**An antibody Fv against an ABM domain-containing protein, step by step**

The target is an ABM domain-containing protein from Actinomycetota, and the binder is an antibody Fv made of a VH and a VL chain, each numbered sequentially from its first residue.

Target: MPIARVMTREGDPQELERQYRVVAGRMNEQPLADGLVAHIALKRPNGIQVINVWESLEQSQAAFERPEFQEALREAGMSPSEIQPEDVEVMNVRTG

Starting design, VH then VL: VH: QVQLQQWGAGLLKPSETLSLTCGVYGESISRRFWSWVRQPPGKRLEWIGEIEPGFSNLYHPSLKSRVTISLDMSKNQFSLNLTSVTAADTAVYFCARLVYGGSPRFDPWGQGTLVTVSS VL: DIQMTQSPSFVSASVGDRVTITCRASQGISNQLAWYQQKPGKAPKLVIYAADKLQSGVPSRFSGSGSGTEFTLTISSLQPEDFATYYCQHHNFTASFGQGTKLEIK

Structure prediction before any mutation:
């Protein structure tokens, strides 16, 4: 059953975008994590929201635990405790 | 292994548009950040801007009104347009890949193209 | 924007010398600093990133250090191919380069 991992962060949108670009830039240098269906990053008025759709919860958890991802968080100046994901069952995904 | 090769016209008159193209060989442009940097004769390197598929472009504030960086996914190329050039735009122009792991940095670079704007 | 200031502007040195070049950021940038070597007529070549990490293929006589606002590039035993101009660089939405340090043969 597909799972969406939703990460919502509030704060200065410019600094949050900087952090996102550091993490995304690092992770784009790596092979895609197994089971990733879609990645969406949204600008919001007071922050950002990142939505990853996974084939399974186990793959979502494994991706979060990847050393490369953890290092990318540190490179962006984030601590792991700043990431409080919400896992939500996906009703539907449709892409172009 | 990844190589960048650039081309375009190197001699311009004031008010013309500078147009350069960078070809990317050995990897797809779809998952990286790509940048243009210039170096006026005898002066420091000056970052112009960057593009990556799916992201908003970033440009140096002093050039933002005149610069456009574009991707061509089918040719695995990216380009620089700088409008309304003056003698102050005379420089060697480099394309470069922007990589992030560790710290954001440029590697590799294209060979450089001298662009001269006649005064 | 963050300004990068290098010192000295010129170094005159002999083969075998130890050379240290300094880069100062106008505000704290953690370890987010890279060093480049540029020879006349050539594109810059990455030497150090993340303040102290040696780029693949760069000789181990090059080293970097620093964090916050002050950073150094050190060449422990200068070789003939090391005479070049060196630039520091930081990227935070925009990239800023230092003005360069020209290392010349004495």
């Amino acid at each position: 059953m597909p799972i969406a991992r939703v990460m919502t962060r509030e704060g200065d949108p410019q600094e949050l975008e900087r952090q996102y670009r550091v993490v995304a830039g690092r992770m784009n240098e790596q092979p895609l994590a197994d089971g990733l269906v879609a990645h969406i990053a949204l600008k919001r008025p007071n922050g950002i929201q990142v939505i990853n759709v996974w084939e399974s919860l186990e793959q979502s958890q494994a991706a979060f635990e990847r050393p490369e991802f953890q290092e990318a968080l540190r490179e962006a100046g984030m601590s792991p405790s700043e990431i409080q994901p919400e896992d939500v069952e996906v009703m539907n995904v449709r892409t172009g | 292994q990844v190589q960048l090769q650039q081309w375009g016209a190197g001699l311009l008159k004031p008010s013309e548009t500078l147009s350069l193209t960078c070809g990317v060989y050995g990897e797809s442009i779809s998952r990286r950040f790509w940048s243009w940097v210039r170096q006026p004769p005898g002066k420091r390197l000056e970052w112009i801007g960057e593009i990556e598929p799916g992201f908003s472009n970033l440009y140096h504030p002093s050039l933002k009104s005149r610069v456009t960086i574009s991707l061509d996914m089918s040719k695995n190329q990216f380009s620089l347009n700088l409008t309304s050039v003056t003698a102050a735009d005379t420089a060697v122009y480099f394309c470069a890949r922007l990589v992030y792991g560790g710290s954001p940095r440029f590697d590799p670079w294209g060979q450089g193209t001298l662009v001269t704007v006649s005064s | 924007d963050i300004q990068m200031t290098q010192s000295p502007s010129f170094v005159s040195a002999s083969v075998g010398d130890r050379v240290t070049i300094t880069c100062r950021a106008s505000q704290g940038i953690s370890n987010q600093l890279a060093w480049y070597q540029q020879k006349p007529g050539k594109a810059p070549k990455l030497v150090i990133y993340a303040a102290d990490k040696l780029q693949s293929g760069v000789p181990s006589r090059f080293s970097g250090s620093g964090s916050g606002t002050e950073f150094t590039l050190t060449i422990s035993s200068l070789q003939p191919e090391d005479f070049a101009t060196y630039y520091c660089q930081h990227h935070n939405f925009t990239a800023s380069f230092g003005q360069g340090t020209k290392l010349e043969i004495k």

Everything said here about binding, from the contacts to the outcomes, rests on computed structure predictions and not on laboratory measurement.

The first step makes one swap, VL F93->Y, in the CDR-L3 loop. It is expected to enhance affinity. In the starting design, F93 packs on target residues Q14, E17 and R18. Y93 keeps all of that packing and adds a hydrogen bond to target E17. A likely reason is that tyrosine keeps the aromatic ring while adding a polar hydroxyl, which suits a patch with charged residues in it. Y93 is carried forward, and this design becomes the parent.

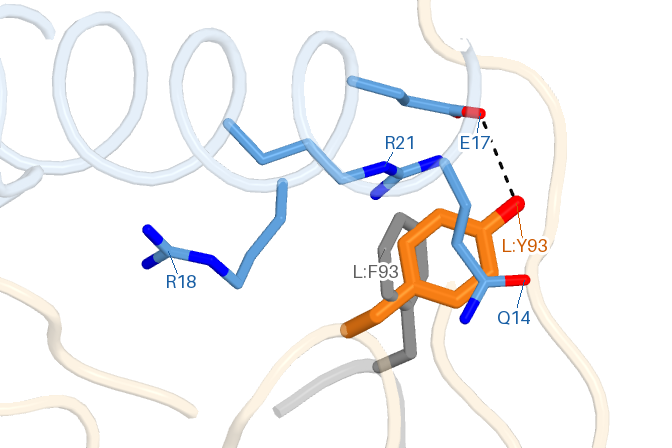
VL F93->Y beside target residues Q14, E17 and R18, with the old side chain in gray, the new one in orange and the target in blue. Only one of the repeated predictions is pictured each time, with dashes for its possible hydrogen bonds; the discussion ignores those that don't recur across predictions.

The second step combines VH E52->H and VH S56->D, both in CDR-H2, with VL N92->Y in CDR-L3. Together they are expected to enhance affinity again, and all three join the parent. H52 gives up the hydrogen bond that E52 made to target N28 and is left with only slight contact there. D56 keeps its backbone hydrogen bond to target R21 and gains salt bridges with target R21 and K43. Y92, like N92, hydrogen-bonds to target R18 and packs against it. Elsewhere, VH R31 loses its hydrogen bonds to the backbone of N28 and Q30. The new negative charge at 56, facing two positive residues, may well help, but the step cannot separate the three swaps.

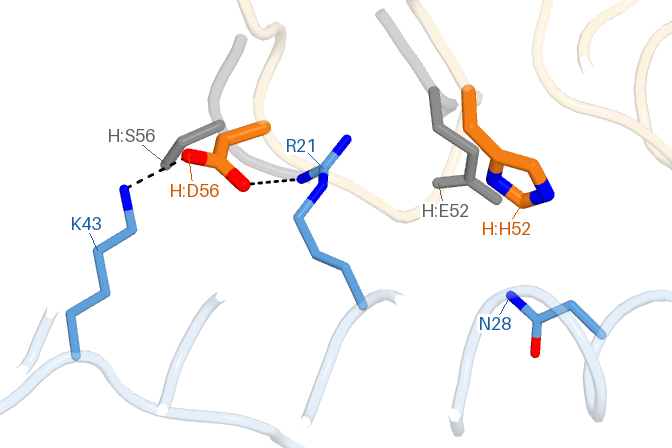
VH S56->D and VH E52->H, with target residues R21, N28 and K43.

The third step takes VH Y100->R and VH G102->N in CDR-H3 along with VL Y92->F. Predicted affinity falls by a large margin, so the parent stays as it was. In the parent, Y100 packs on target R21, V22 and G25 and makes a backbone hydrogen bond to target E29, while the backbone of G102 bonds to target E75. The variant is not predicted to settle into any reliable position on the target, so it has no new contacts to compare. One plausible contributor is R100, which would bring a positive charge to a spot next to target R21.

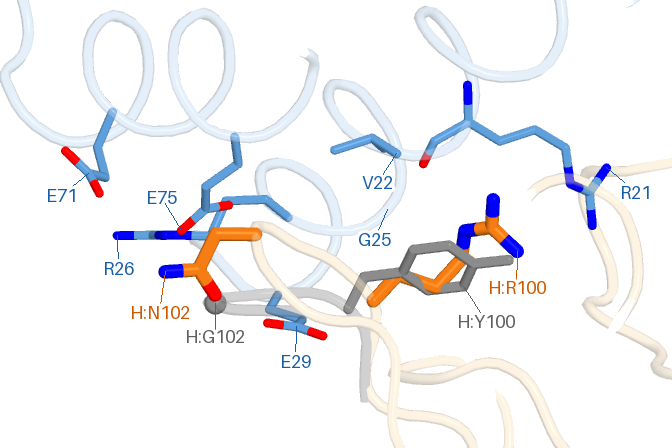
VH Y100->R and VH G102->N laid onto the parent's pose, near target residues R21, E29 and E75.

The fourth step makes four swaps: VH R32->H in CDR-H1, VH N57->P in CDR-H2, VH G101->K in CDR-H3 and VL S30->K in CDR-L1. The set is expected to enhance affinity, and all four are carried into a new parent. H32 now packs on target E29, which R32 only grazed. K101 keeps the backbone hydrogen bond to E29 that G101 made and also packs on target R26, despite the like charge. P57 has no steady contact, as N57 had none, and K30 merely sits near target R18, again with like charge. The neighbors shift too: VH F33 gains packing on target R21, while VH D56 loses its bonds to that residue. Lysine's long side chain probably offers packing surface that glycine lacks, though its share of the gain is unknown.

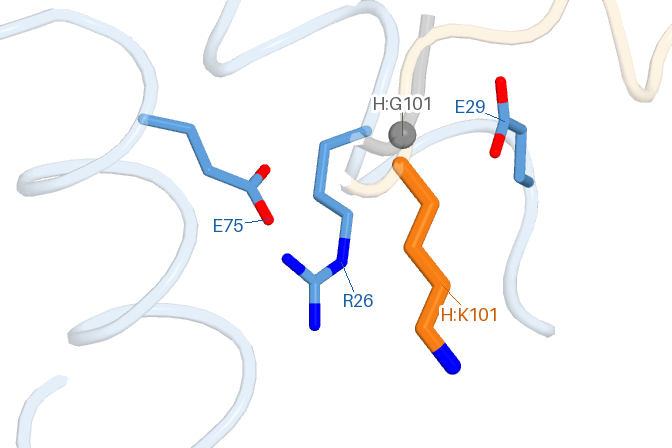
VH G101->K, with target residues R26, E29 and E75.

The fifth step pairs two CDR-H3 swaps, VH Y100->M and VH K101->R, with VL Y92->F. It is expected to reduce affinity, and the parent is kept. The contacts at the three positions hardly change. M100 still packs on target V22, G25 and R26 and keeps its backbone bond to E29; R101 repeats every contact of K101; F92 still packs on target R18. Away from the swaps, VH F55 gains packing on target A24, and VH H52 loses a hydrogen bond to target N28. These contacts do not adequately explain the decline.

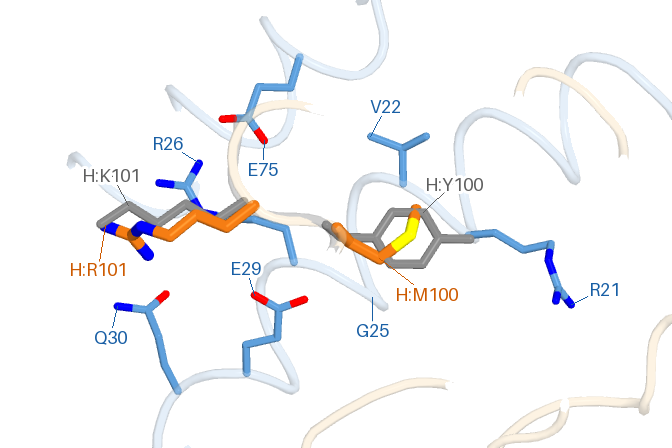
VH Y100->M and VH K101->R, with target residues V22, G25, R26 and E29.

The sixth step tests a single swap, VL Y92->D. Affinity is expected to drop sharply, and Y92 stays in the parent. There it packs on target R18, whereas the D92 variant has no dependable predicted placement on the target. Aspartate's negative charge might seem a good partner for R18, but the side chain is small and has no aromatic ring. The likely lesson is that charge alone does not replace the packing surface of tyrosine here. Because nothing else changed, the loss belongs to this swap.

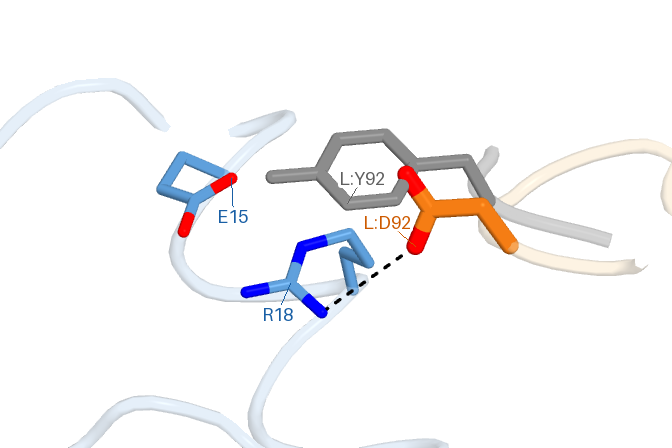
VL Y92->D, with target residues E15 and R18.

The seventh step groups VH H32->R, VH K101->R and VL Y93->F. The combination is expected to reduce affinity greatly, so none of it is kept. R32 still packs on target E29 and even adds a salt bridge with it. R101 packs on target R26 but loses the backbone bond to E29. F93 keeps its packing on target Q14 and R18 but loses the hydrogen bond that Y93 makes to target E15 in this parent. Losing the tyrosine hydroxyl probably hurts, in keeping with the first step, but the contacts do not show why the fall is so large.

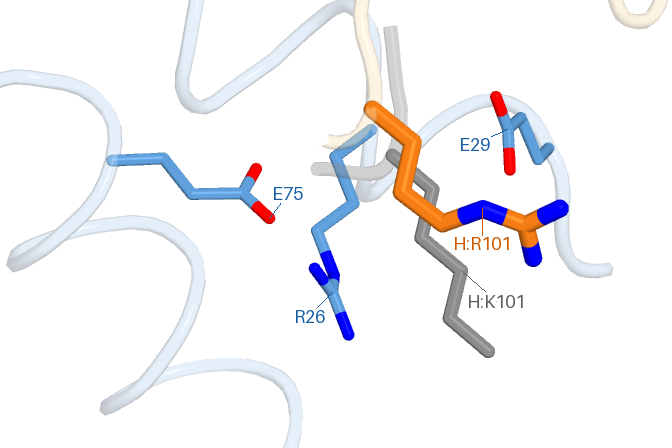
VH K101->R, with target residues R26, E29 and E75.

The eighth step alters VH F55->Y and VH D56->K in CDR-H2, plus VH Y100->N in CDR-H3. A large loss of affinity is predicted, and the parent is unchanged. In that parent, F55 packs on target Y20 and R21, D56 lies close to target R21 and K43 with only light contact, and Y100 packs on target V22, G25 and R26. The variant has no trustworthy pose, so its own contacts cannot be read. A lysine at 56 would face two positive target residues, which is one probable source of trouble among three swaps.

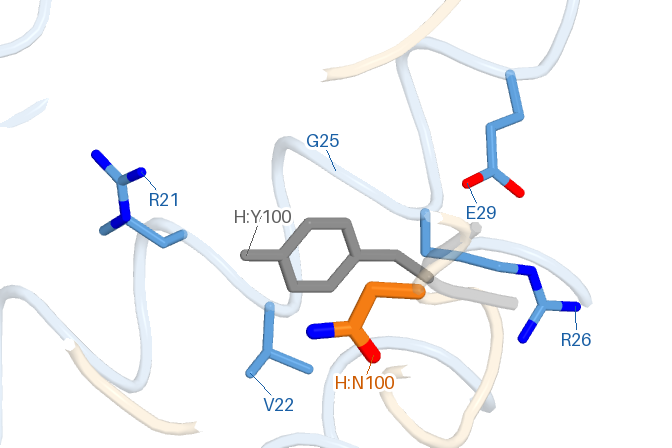
VH Y100->N laid onto the parent's pose, near target residues V22, G25, R26 and E29.

The ninth step brings together VH K101->G, VL Y92->R and VL Y93->F. It is expected to reduce affinity, and the parent remains. G101 keeps the backbone bond to target E29 but no longer packs on target R26. R92 forms a salt bridge with target E15 and still packs on target R18, whose like charge is close by. F93 keeps its packing on Q14 and R18 and loses the hydrogen bond to E15. Glycine has no side chain to cover R26, which may account for part of the loss. The salt bridge gained at 92 does not make up for the whole.

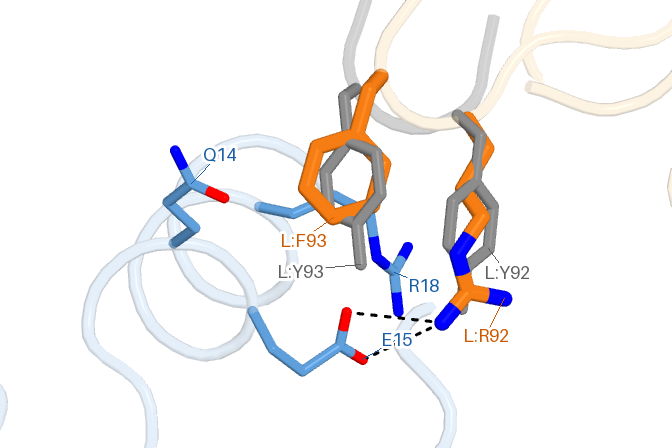
VL Y93->F and VL Y92->R, with target residues Q14, E15 and R18.

The tenth step joins VH F55->Y with two CDR-L3 swaps, VL Y92->N and VL Y93->R. Affinity is predicted to be much lower, so the parent holds. Both aromatic residues that the VL chain sets against target R18 are gone, and the model finds no convincing way to dock the variant. R93 would also put a positive charge near R18, a likely but unproven contributor. The part played by Y55 cannot be told apart from the rest.

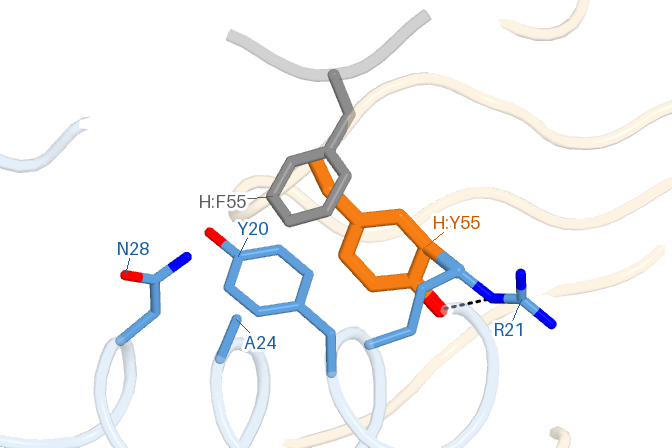
VH F55->Y, with target residues Y20, R21, A24 and N28.

The eleventh step returns to the same CDR-H2 position with one swap, VH F55->M. Predicted affinity is about the same, and F55 stays in the parent. M55 packs on target Y20 and R21 just as F55 does, while VH H52 and VH L58 gain packing on target N28 and R21 respectively. Methionine is also large and hydrophobic, which probably explains why it can stand in for phenylalanine.

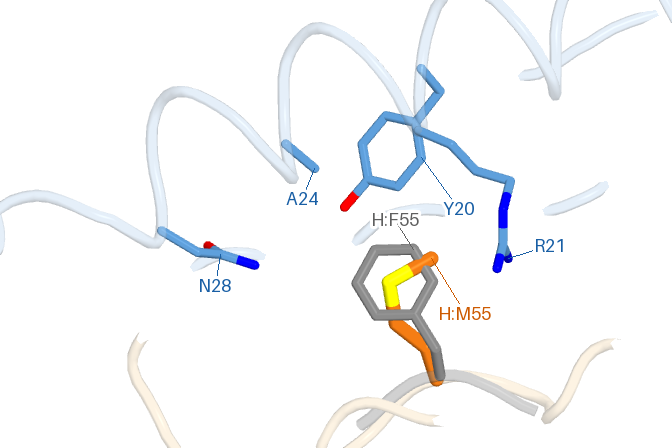
VH F55->M, with target residues Y20, R21, A24 and N28.

The twelfth step makes three swaps, VH R31->Y, VH H52->S and VL K30->N. They are expected to enhance affinity, and all three enter the new parent. At the swapped positions, contacts are actually lost. Y31 only brushes target N28 and E29, where R31 packed on E29 and bonded to its backbone; S52 drops the hydrogen bond to N28; and N30 touches nothing steadily. Elsewhere, VH F55 gains packing on target A24, VH L58 packs on target R21, and VL Q32 hydrogen-bonds to the backbone of target E75. Removing the lysine charge near target R18 may also help, but the three effects are not separated.

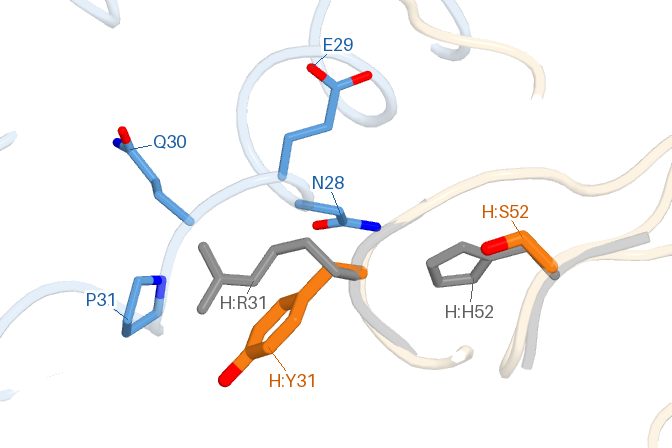
VH R31->Y and VH H52->S, with target residues N28, E29 and Q30.

The thirteenth step sets VH Y31->R and VH R105->H beside VL Y92->N. It is expected to reduce affinity, leaving the parent in place. R31 gains a hydrogen bond to the backbone of target Q30, and position 105 has no steady contact before or after. N92 still packs on target R18 and adds a hydrogen bond to it, while VL Q32 loses its bond to E75. The contact list looks fairly balanced, so the cause is unclear; asparagine's smaller surface against R18 is one possibility.

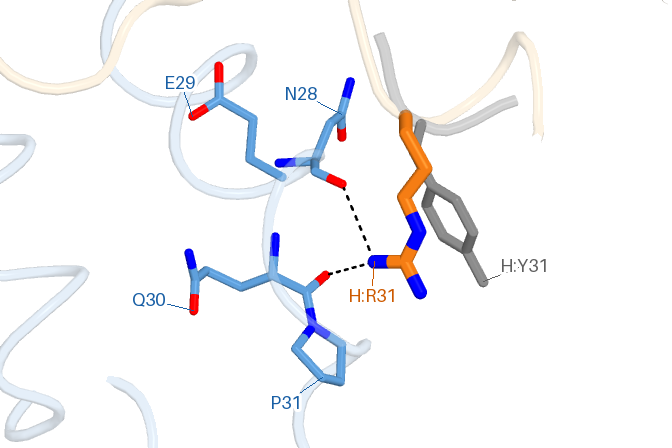
VH Y31->R, with target residues N28, E29 and Q30.

The fourteenth step changes VH F33->M, VH D56->Q and VH K101->A. Affinity is expected to be reduced, and the parent is retained. F33, in CDR-H1, packs on target R21 and G25, but M33 has only faint contact with R21. Q56 loses the salt bridge with target K43 and makes a backbone hydrogen bond to R21 instead. A101 keeps both its packing on target R26 and its backbone bond to E29. The loss of the aromatic ring at 33 is a reasonable suspect, though the swaps were not tested apart.

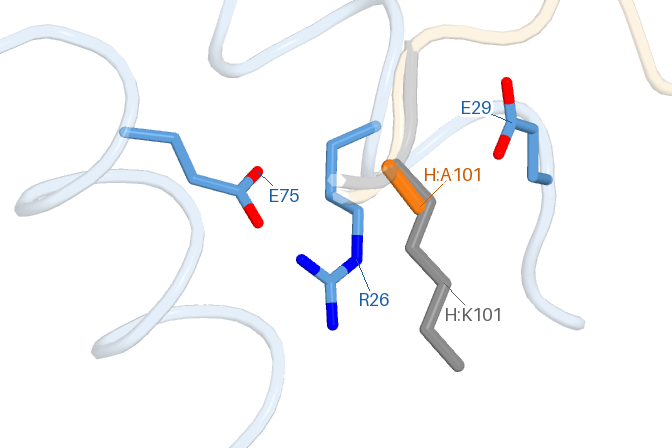
VH K101->A, with target residues R26, E29 and E75.

The fifteenth step introduces VH L58->W, VH K101->W, VH G102->N and VL Y92->D. A large loss of affinity is predicted, and the parent stands. The parent's packing of L58 on target R21, of K101 on R26 and of Y92 on R18 has no readable counterpart, because the variant is not placed with any confidence. D92 alone brought a similar fall in an earlier parent, so it could be enough to explain this one. The other three swaps cannot be judged from this step.

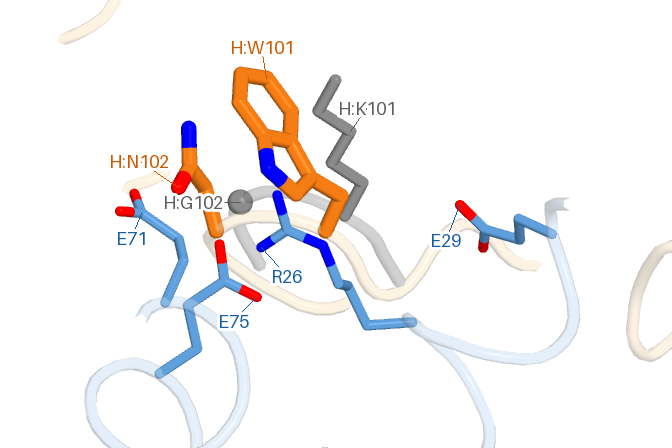
VH K101->W and VH G102->N laid onto the parent's pose, near target residues R26, E29 and E75.

The sixteenth step is a single swap, VH D56->E. Predicted affinity does not clearly change, and D56 is kept. E56 holds the salt bridge with target K43 and adds a backbone hydrogen bond to target R21. Small gains and losses elsewhere include a new bond from VL Y93 to target E15 and the loss of the one from VL Q32 to E75. Glutamate carries the same charge as aspartate, which probably explains the even result.

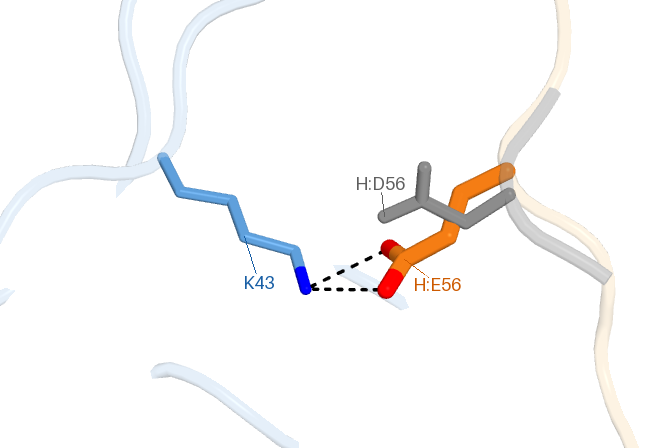
VH D56->E, with target residue K43.

The seventeenth step tries VH D56->T at the same place. Again, affinity is expected to stay about level, and the parent is not replaced. T56 has no salt bridge with K43 and only skims target R21. VH F33 also loses its packing on R21, while VH S52, VL Y92 and VL Y93 gain hydrogen bonds to target N28, R18 and E15. The salt bridge with K43 therefore seems to add little on balance.

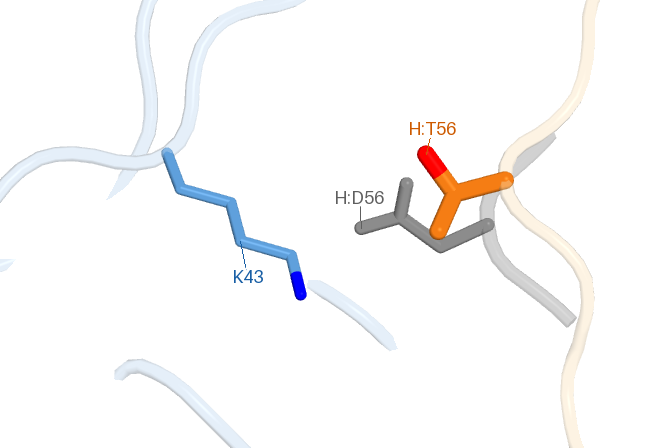
VH D56->T, with target residue K43.

The eighteenth step swaps VH G102->K in CDR-H3. It is expected to make no real difference to affinity, so G102 remains. K102 makes the same backbone hydrogen bond to target E75 that G102 does. Since that bond comes from the backbone, a change of side chain can plausibly leave it intact.

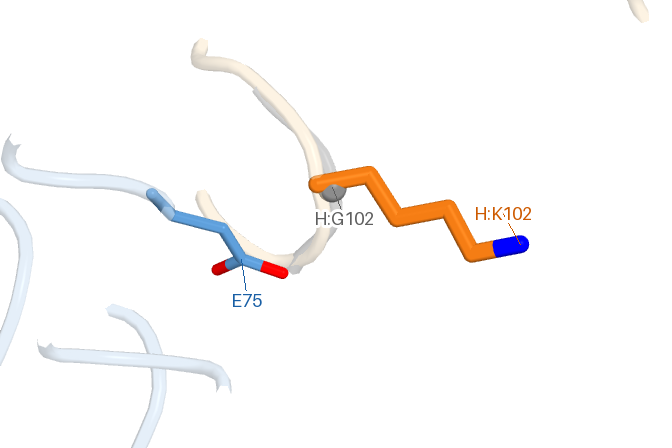
VH G102->K, with target residue E75.

The best design overall is the parent set at the twelfth step, and its predicted affinity is far better than that of the starting design. It carries VH R31->Y, R32->H, E52->S, S56->D, N57->P and G101->K, and VL S30->N, N92->Y and F93->Y.

Best design, VH then VL: VH: QVQLQQWGAGLLKPSETLSLTCGVYGESISYHFWSWVRQPPGKRLEWIGEISPGFDPLYHPSLKSRVTISLDMSKNQFSLNLTSVTAADTAVYFCARLVYKGSPRFDPWGQGTLVTVSS VL: DIQMTQSPSFVSASVGDRVTITCRASQGINNQLAWYQQKPGKAPKLVIYAADKLQSGVPSRFSGSGSGTEFTLTISSLQPEDFATYYCQHHYYTASFGQGTKLEIK

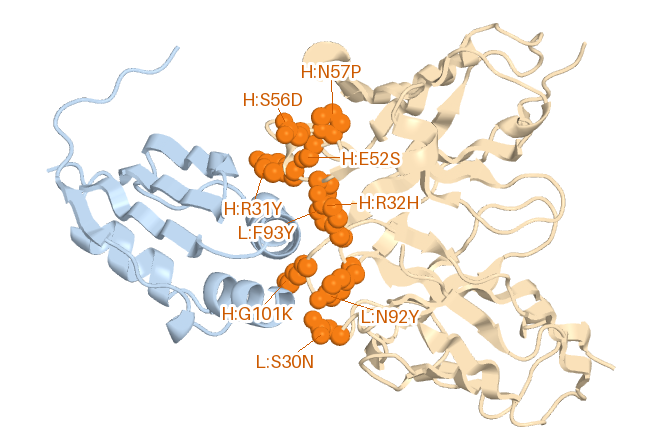
The whole complex of the best design, with the target in pale blue, the binder in pale orange and the side chains that differ from the start as orange spheres.

What the predictions favor is a binder that lays aromatic and hydrophobic side chains over a mostly helical surface rich in arginine. On the VL side, 92 and 93 both want tyrosine. At 92, aspartate alone is very costly, and phenylalanine, asparagine and arginine appear only in groups that lose. At 93, the gain from phenylalanine to tyrosine is isolated, and arginine is best avoided.

On the VH side, Y100 covers target V22, G25 and R26, and every group that replaces it with arginine, methionine or asparagine does worse, though it was never tested alone. K101 belongs to a winning group, while arginine, glycine, alanine and tryptophan there all appear in losing ones. F33 is best left aromatic, on the evidence of one mixed step. Position 55 needs a large hydrophobic side chain, either phenylalanine or methionine; tyrosine appears only in two failed groups. E50, never swapped, pairs with target R21 in both the starting and best designs.

Other positions are more forgiving. Aspartate, glutamate and threonine are predicted to be about equal at VH 56, but lysine is a risk beside target R21 and K43. At VH 102, glycine and lysine perform alike, because the backbone makes the contact. The broadest caution is against adding positive charge near the target's arginines without packing to pay for it. K101 shows that such a charge can be tolerated, and a longer list of contacts does not by itself promise a better binder.